# Mutational analysis of a minibinder against a Planococcus Rep protein

The target is the Initiator Rep protein WH1 domain-containing protein from Planococcus.

Target sequence: MGVFILEHQIINEGKYMMEIYQGNALTEMEKKIIFIVASLVNKTDQEDQTYELPIDELYRFLELEGLNSHLQFKEIIDELMSKVVEIPREDGGWLMTHWLASVKYIKDTEVIQFTFSSKLMPYFLQLKRYLFNCKS

Starting minibinder sequence: NEELKKAVERFEKKFEQYKKAIENGVTDKQILQRGRFALAASKLSIMEGNAELAKKFADNFEEIFGAQ

Predicted structure:
Amino acid sequence: MGVFILEHQIINEGKYMMEIYQGNALTEMEKKIIFIVASLVNKTDQEDQTYELPIDELYRFLELEGLNSHLQFKEIIDELMSKVVEIPREDGGWLMTHWLASVKYIKDTEVIQFTFSSKLMPYFLQLKRYLFNCKS
Amino acid sequence: NEELKKAVERFEKKFEQYKKAIENGVTDKQILQRGRFALAASKLSIMEGNAELAKKFADNFEEIFGAQ
């Protein structure tokens, strides 16, 4: 019971958000980053929650290897953070934001810190709560 | 695909470990977060058909939670 719910939340949240808010064309690598960071979101998190990942494990997941891995990662993040997410509003207006508000490398700690846009975070939290209560 | 079946089986075993650890009261946020990352990475790799990477992350999960 709980196993399938957790698995469902991890995968469906990222896919659901991308299917609804397709205002920008993400590369496969950018999608992988959003998917994996979204998997860390808990329903009780704050809108400014920081997510921390060990750099070696993240790079392994992204299949970044060799001397250029840090440069490749920074280039991917730079492109991802330049992309706009457009969210249509019920009042007929729109909200434009980004997927990630910040990505921070902490030298000599071997971790990367991520934050989602604070404007995007409520959508992840609502989806997380909805999917957690659904049976699969 | 035999290697993908093995990756699925290993993921399912580690996911049961994770569930039991939660039930047994593991509360360290960093341990939980790293474990969840490893499981998510393993599952996403399975969905991409990358059995080798999926198994590596299931093993990484064991390193994180097997010491608990």

All structures and outcomes described here come from computational prediction and assessment of the interface, not from measurement.

## 1. A41R/K43H

A41R/K43H weakens the modelled interaction relative to the starting design. Originally, binder Ala41 rests against target Phe61, and binder Lys43 against target Ile11. The candidate cannot be placed reliably, so its contacts are unknown. A long, charged arginine may fit poorly beside the aromatic ring, although K43H could also contribute.

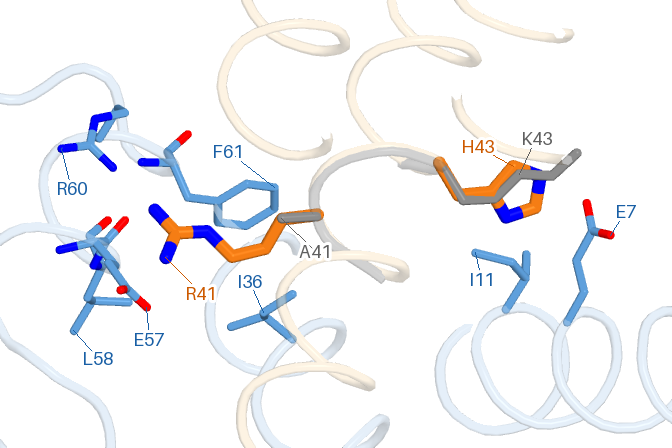
A41R/K43H is overlaid on the earlier pose, with old side chains gray, new ones orange and target residues, including Ile11 and Phe61, blue. Throughout, dashed lines are the polar contacts of just the one model drawn; the text follows the consensus of the predictions, so the two can differ.

## 2. R34Q/A40K

With R34Q/A40K, predicted binding is weaker than at the start. Binder Arg34 forms a salt bridge with target Glu57, which neutral glutamine cannot reproduce. Binder Ala40 grazes target Ile36 and Ser39, where lysine may lack room. No dependable pose emerges to distinguish these explanations.

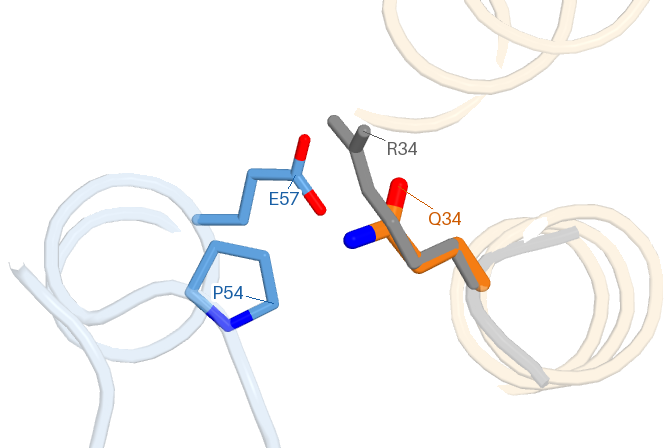
R34Q is superimposed on the earlier pose beside target Pro54 and Glu57.

## 3. S45N

The single mutation S45N makes the modelled interaction weaker, and the starting design is retained. Binder Ser45 only brushes target Phe61. The candidate's placement is uncertain, but the larger polar amide may be hard to accommodate next to that ring.

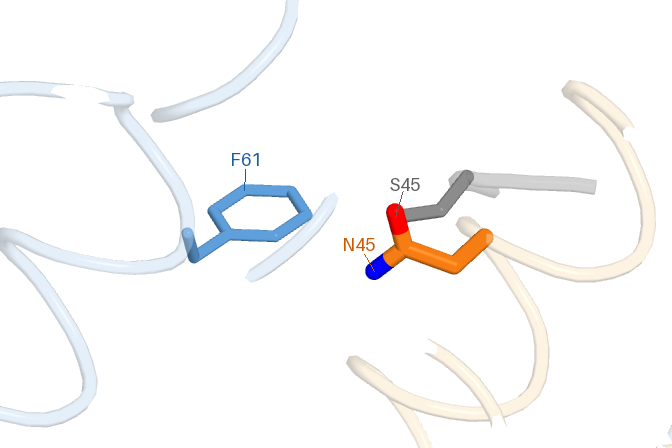
S45N is shown with target Phe61.

## 4. N1D/M47L/F57M

N1D/M47L/F57M makes the modelled interaction much stronger, and all three mutations are carried forward. Binder Phe57, in helix 3, lies against target Glu57, Arg60 and Phe61, whereas Met57 contacts only Arg60 and Phe61. Binder positions 1 and 47 have no consistent target contact before or after.

The pose also shifts. Binder Ala40 now meets target Phe35 and Phe132, and binder Asn60 hydrogen-bonds to target Arg60. Binder Arg36 loses its hydrogen bond to target Asn42, and binder Glu48 its salt bridge to target Lys32. Flexible methionine may let the helices settle better than a rigid ring does, but its contribution is not isolated.

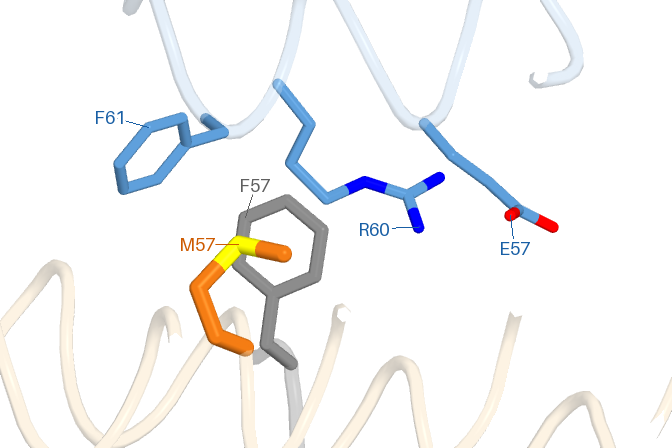
F57M is shown among target Glu57, Arg60 and Phe61.

## 5. R34Y/A40L

R34Y/A40L gives a much weaker predicted interaction than the best design so far, and no reliable pose. Tyrosine removes the charge of binder Arg34, which lies along target Pro54 and pairs with Glu57. Binder Ala40 already reaches target Phe35 and Phe132, so leucine may be too large despite suiting their hydrophobic character.

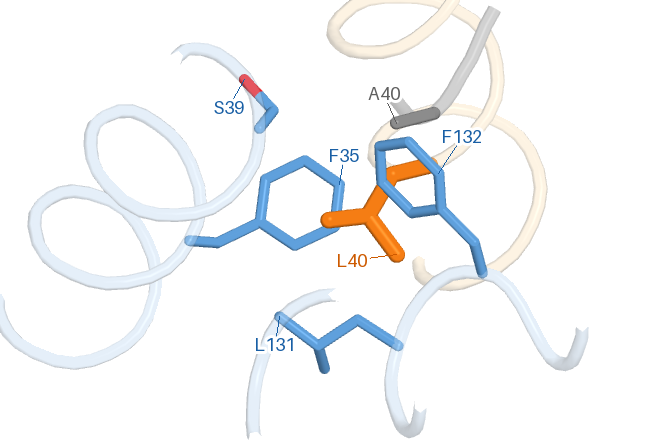
A40L is overlaid on the earlier pose near target Phe35, Ser39, Leu131 and Phe132.

## 6. M57L/N60K/I64V

The modelled interaction weakens sharply with M57L/N60K/I64V. Beforehand, binder Met57 contacts target Arg60 and Phe61, binder Asn60 touches target Glu57 and hydrogen-bonds to Arg60, and binder Ile64 skims target Glu57. The new contacts are unresolved. Lysine may be repelled by target Arg60, and branched leucine may adapt less readily than methionine.

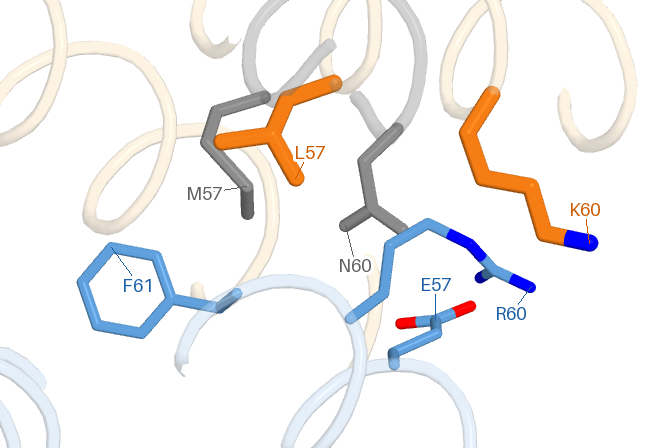
M57L and N60K appear with target Glu57, Arg60 and Phe61.

## 7. A41V/N50H

A41V/N50H greatly weakens predicted binding and leaves the pose uncertain. Binder Ala41 sits against target Phe61, while the binder's loop residue Asn50 only just reaches target Glu63. As with arginine, added bulk at position 41 is a plausible cause, and valine is also less favorable in a helix. An effect of N50H cannot be excluded.

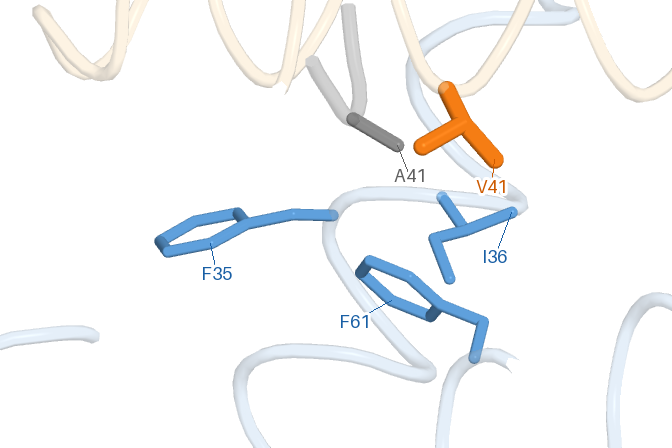
A41V is shown near target Phe35, Ile36 and Phe61.

## 8. N60L

N60L alone yields a much stronger modelled interaction and joins the best design so far. Binder Leu60 keeps asparagine's contact with target Glu57 but gives up the hydrogen bond to target Arg60. Elsewhere, binder Gln33 gains a hydrogen bond to the backbone of target Glu52, and binder Arg36 gains hydrogen bonds to target Asn42 and the Ser39 backbone. Binder Ala40 loses its packing against target Phe35 and Phe132.

Leucine favors helices and can lie against the aliphatic part of a glutamate. These properties, with the new bonds along helix 2, may outweigh the lost contacts.

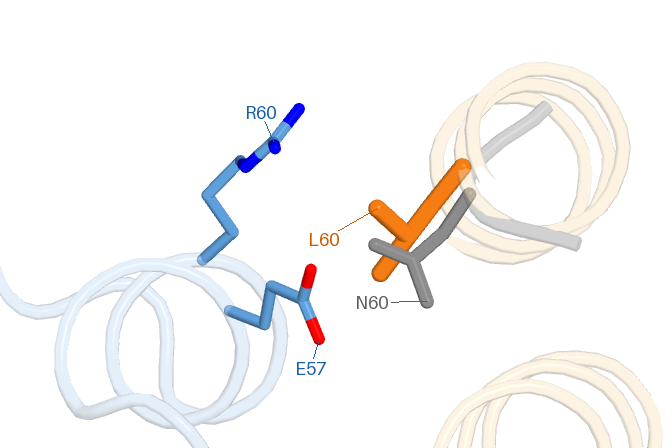
N60L is shown beside target Glu57 and Arg60.

## 9. F11Y/R36E/F37Y

For F11Y/R36E/F37Y, the predicted interaction is far weaker, with no trustworthy placement. Binder Phe37 nests among target Ile36, Leu53, Glu57, Leu58 and Phe61, a mostly hydrophobic site where burying a hydroxyl could be costly. Glutamate cannot donate the hydrogen bonds of binder Arg36, although it removes a positive charge near target Lys128. Binder Phe11 has no persistent target contact at this stage.

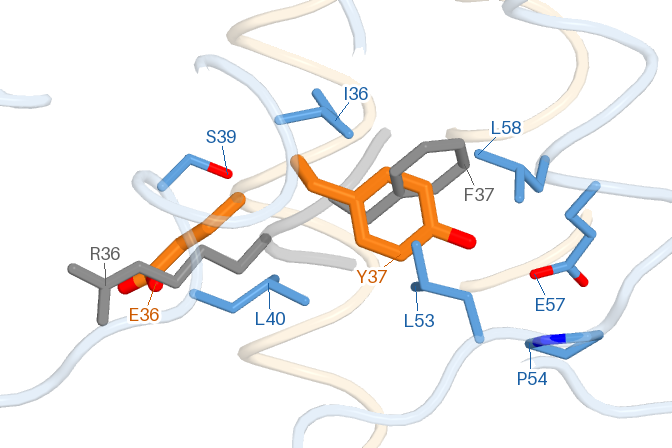
F37Y and R36E are overlaid on the earlier pose near target Ile36, Ser39, Leu40, Leu53 and Leu58.

## 10. A41M/S45G

A41M/S45G leaves the modelled interaction much weaker. Binder Ala41 and, marginally, Ser45 both touch target Phe61, and the candidate's own contacts cannot be assigned. Methionine may crowd the ring, consistent with the other enlargements at position 41, while glycine may loosen helix 2.

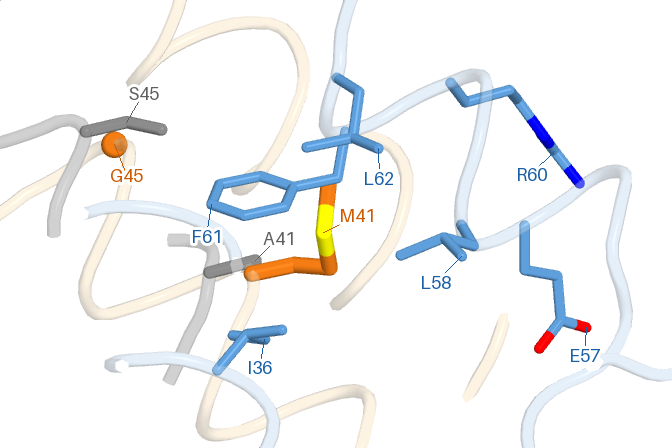
A41M/S45G is superimposed on the earlier pose around target Leu58, Phe61 and Leu62.

## 11. V26L

Predicted binding becomes much weaker with V26L. Neither valine nor leucine at this binder loop position makes a sustained contact with the target, so the contacts do not explain the result.

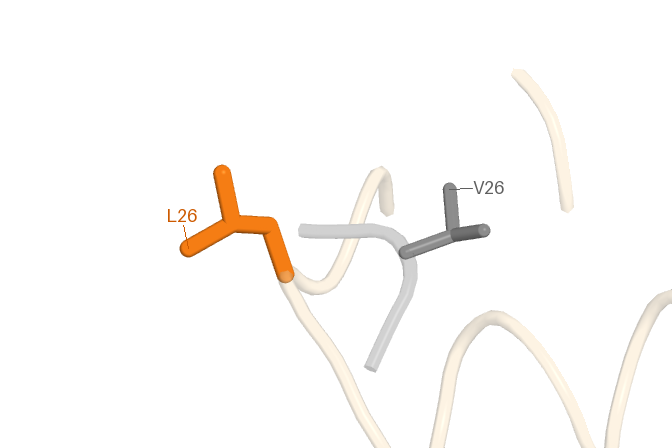
V26L is shown with the old binder laid onto the new pose and no target residue close enough to draw.

## 12. S42A

S42A weakens the modelled interaction by a large margin. Binder position 42 has no stable target contact in either form, but other contacts change. Binder Gln33 loses its packing against target Leu40 and its hydrogen bond to the Glu52 backbone, and binder Arg36 loses its bond to the target Ser39 backbone. Binder Ala40 regains target Phe132. The serine may therefore help position helix 2 indirectly.

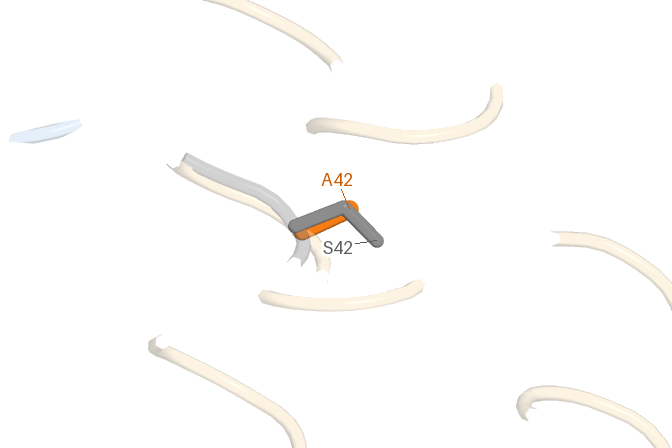
S42A is shown with no target residue in drawing range.

## 13. E63R

The charge reversal E63R makes the predicted interaction far weaker and the pose indeterminate. Binder Glu63 forms a salt bridge with target Arg60. Arginine would replace that attraction with repulsion, a likely explanation given that nothing else is mutated.

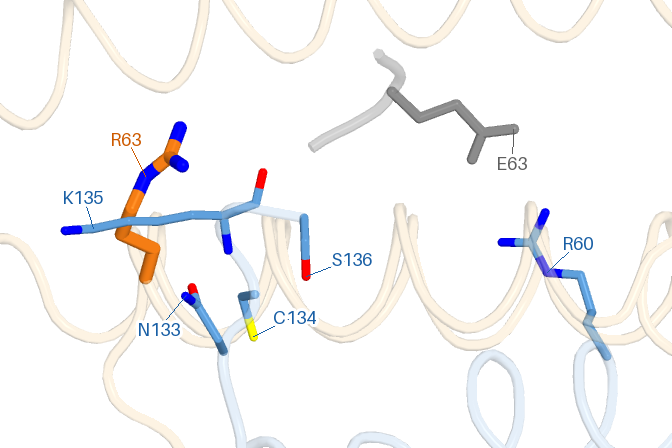
E63R is overlaid on the earlier pose with target Arg60 and Asn133 through Ser136.

## 14. F15K/K43Y/M57L

A much weaker modelled interaction follows F15K/K43Y/M57L, with no well-defined pose. Of these binder residues, only Met57 consistently touches the target in the best design so far, at Arg60 and Phe61. M57L again accompanies a loss without being isolated. Replacing hydrophobic Phe15 with lysine could also disturb the binder's fold.

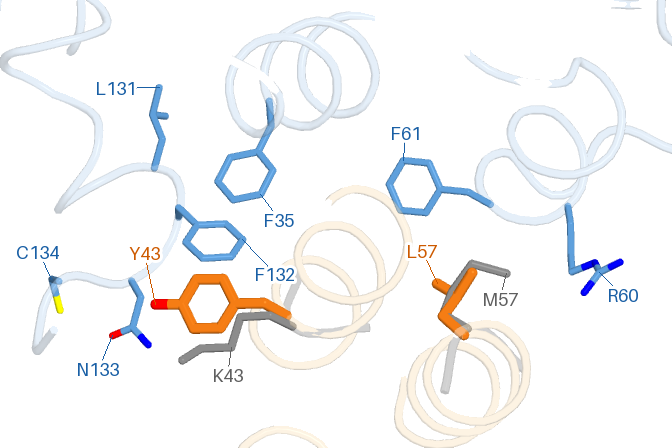
K43Y and M57L appear with target Phe35, Arg60, Phe61, Leu131 and Phe132.

## 15. R36M/A40G

R36M/A40G strengthens the modelled interaction, and both mutations are kept. Binder Arg36 hydrogen-bonds to target Asn42 and the Ser39 backbone but lies near the like charge of target Lys128. Met36 instead makes hydrophobic contact with target Leu40 and Phe132. Binder Ala40 lightly touches target Phe35, Ile36 and Ser39, while Gly40 grazes Ile36, Ser39, Leu131 and Phe132.

As the pose shifts, binder Gln33 moves its packing from target Leu40 to Tyr51. Methionine may relieve repulsion and glycine may permit a closer approach, but their effects cannot be separated.

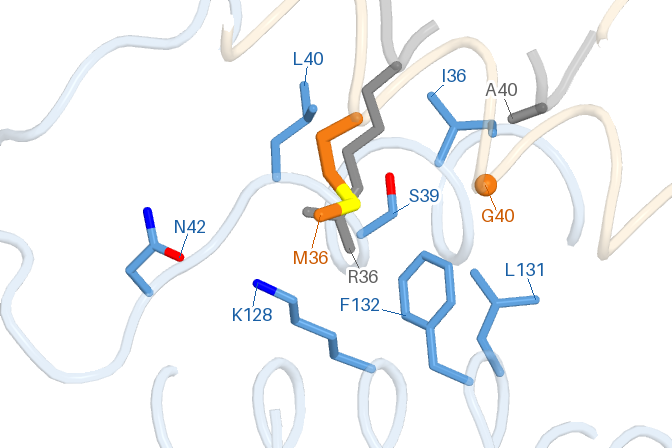
R36M/A40G is shown among target Ser39, Leu40, Asn42, Lys128 and Phe132.

## 16. V8A/F37H/I64L

With V8A/F37H/I64L, the predicted interaction gets much weaker and the binder cannot be positioned with confidence. Histidine is smaller and more polar than binder Phe37 and probably suits the site around target Ile36, Leu53, Leu58 and Phe61 less well. Binder Val8 has no regular target contact and Ile64 only brushes target Glu57, although either could matter to the fold.

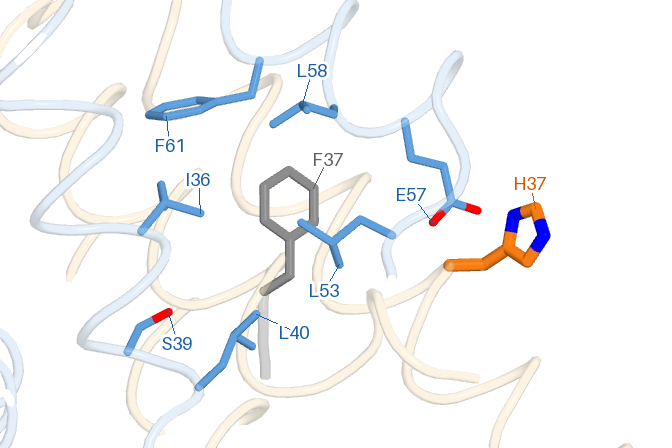
F37H is overlaid on the earlier pose among target Ile36, Leu53, Leu58 and Phe61.

## 17. F37Y/G40I

F37Y/G40I greatly weakens the modelled interaction, leaving its contacts undetermined. Tyrosine again adds a hydroxyl to binder Phe37 in largely nonpolar surroundings. Isoleucine adds branched bulk where binder Gly40 passes close to target Ile36, Ser39, Leu131 and Phe132. Either could keep helix 2 from seating.

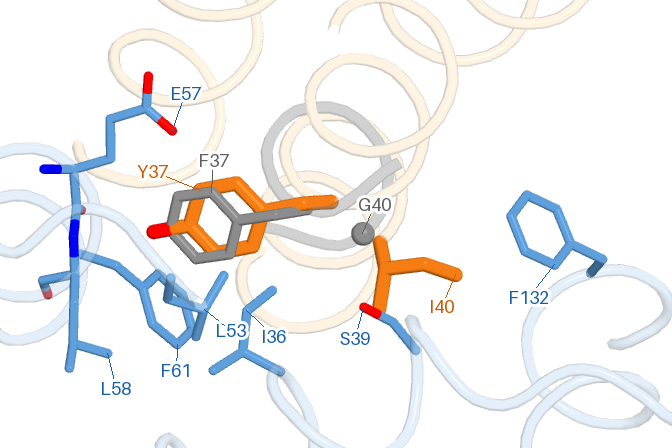
F37Y/G40I is shown with target Ile36, Ser39, Leu53, Phe61 and Phe132.

## Final design and interface preferences

The best design overall is candidate 15, which carries N1D/R36M/A40G/M47L/F57M/N60L. Its interface is confidently predicted, and its modelled interaction is much stronger than that of the starting design.

Final sequence: DEELKKAVERFEKKFEQYKKAIENGVTDKQILQRGMFALGASKLSILEGNAELAKKMADLFEEIFGAQ

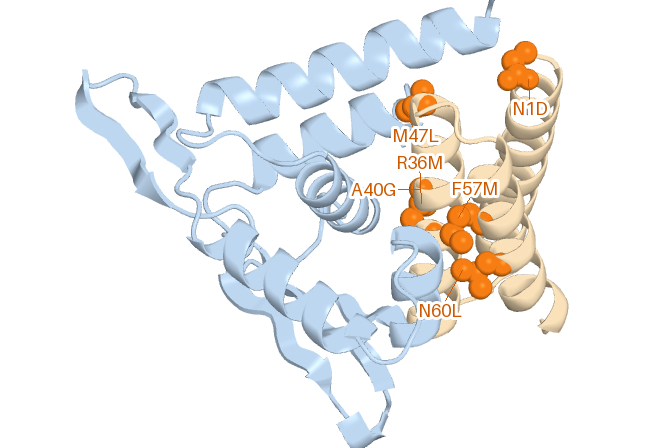
The final complex shows the target in pale blue and the binder in pale orange, with side chains that differ from the start as orange spheres.

The predictions favor a hydrophobic face centered on target Phe61, which binder Phe37, Ala41, Leu44, Leu53 and Met57 surround. Binder Phe37 also reaches target Ile36, Leu53 and Leu58, and binder Met36 extends the face to target Leu40 and Phe132. Leucine at binder position 60 is the only improvement demonstrated on its own. Around this face, the predictions favor complementary charges, with binder Arg34 opposite target Glu57 and binder Glu63 opposite target Arg60. Binder Gln33 and Lys43 add hydrogen bonds to the target backbone at Glu52 and Leu131.

The predictions disfavor larger residues at binder positions 40 and 41, more polar rings at 37 and leucine at 57, although all of this evidence comes from combined mutations. Single mutations argue against asparagine at binder position 45 and charge reversal at 63. They also favor keeping binder Val26 and Ser42, where even conservative changes greatly weaken the modelled interaction despite the absence of steady target contact.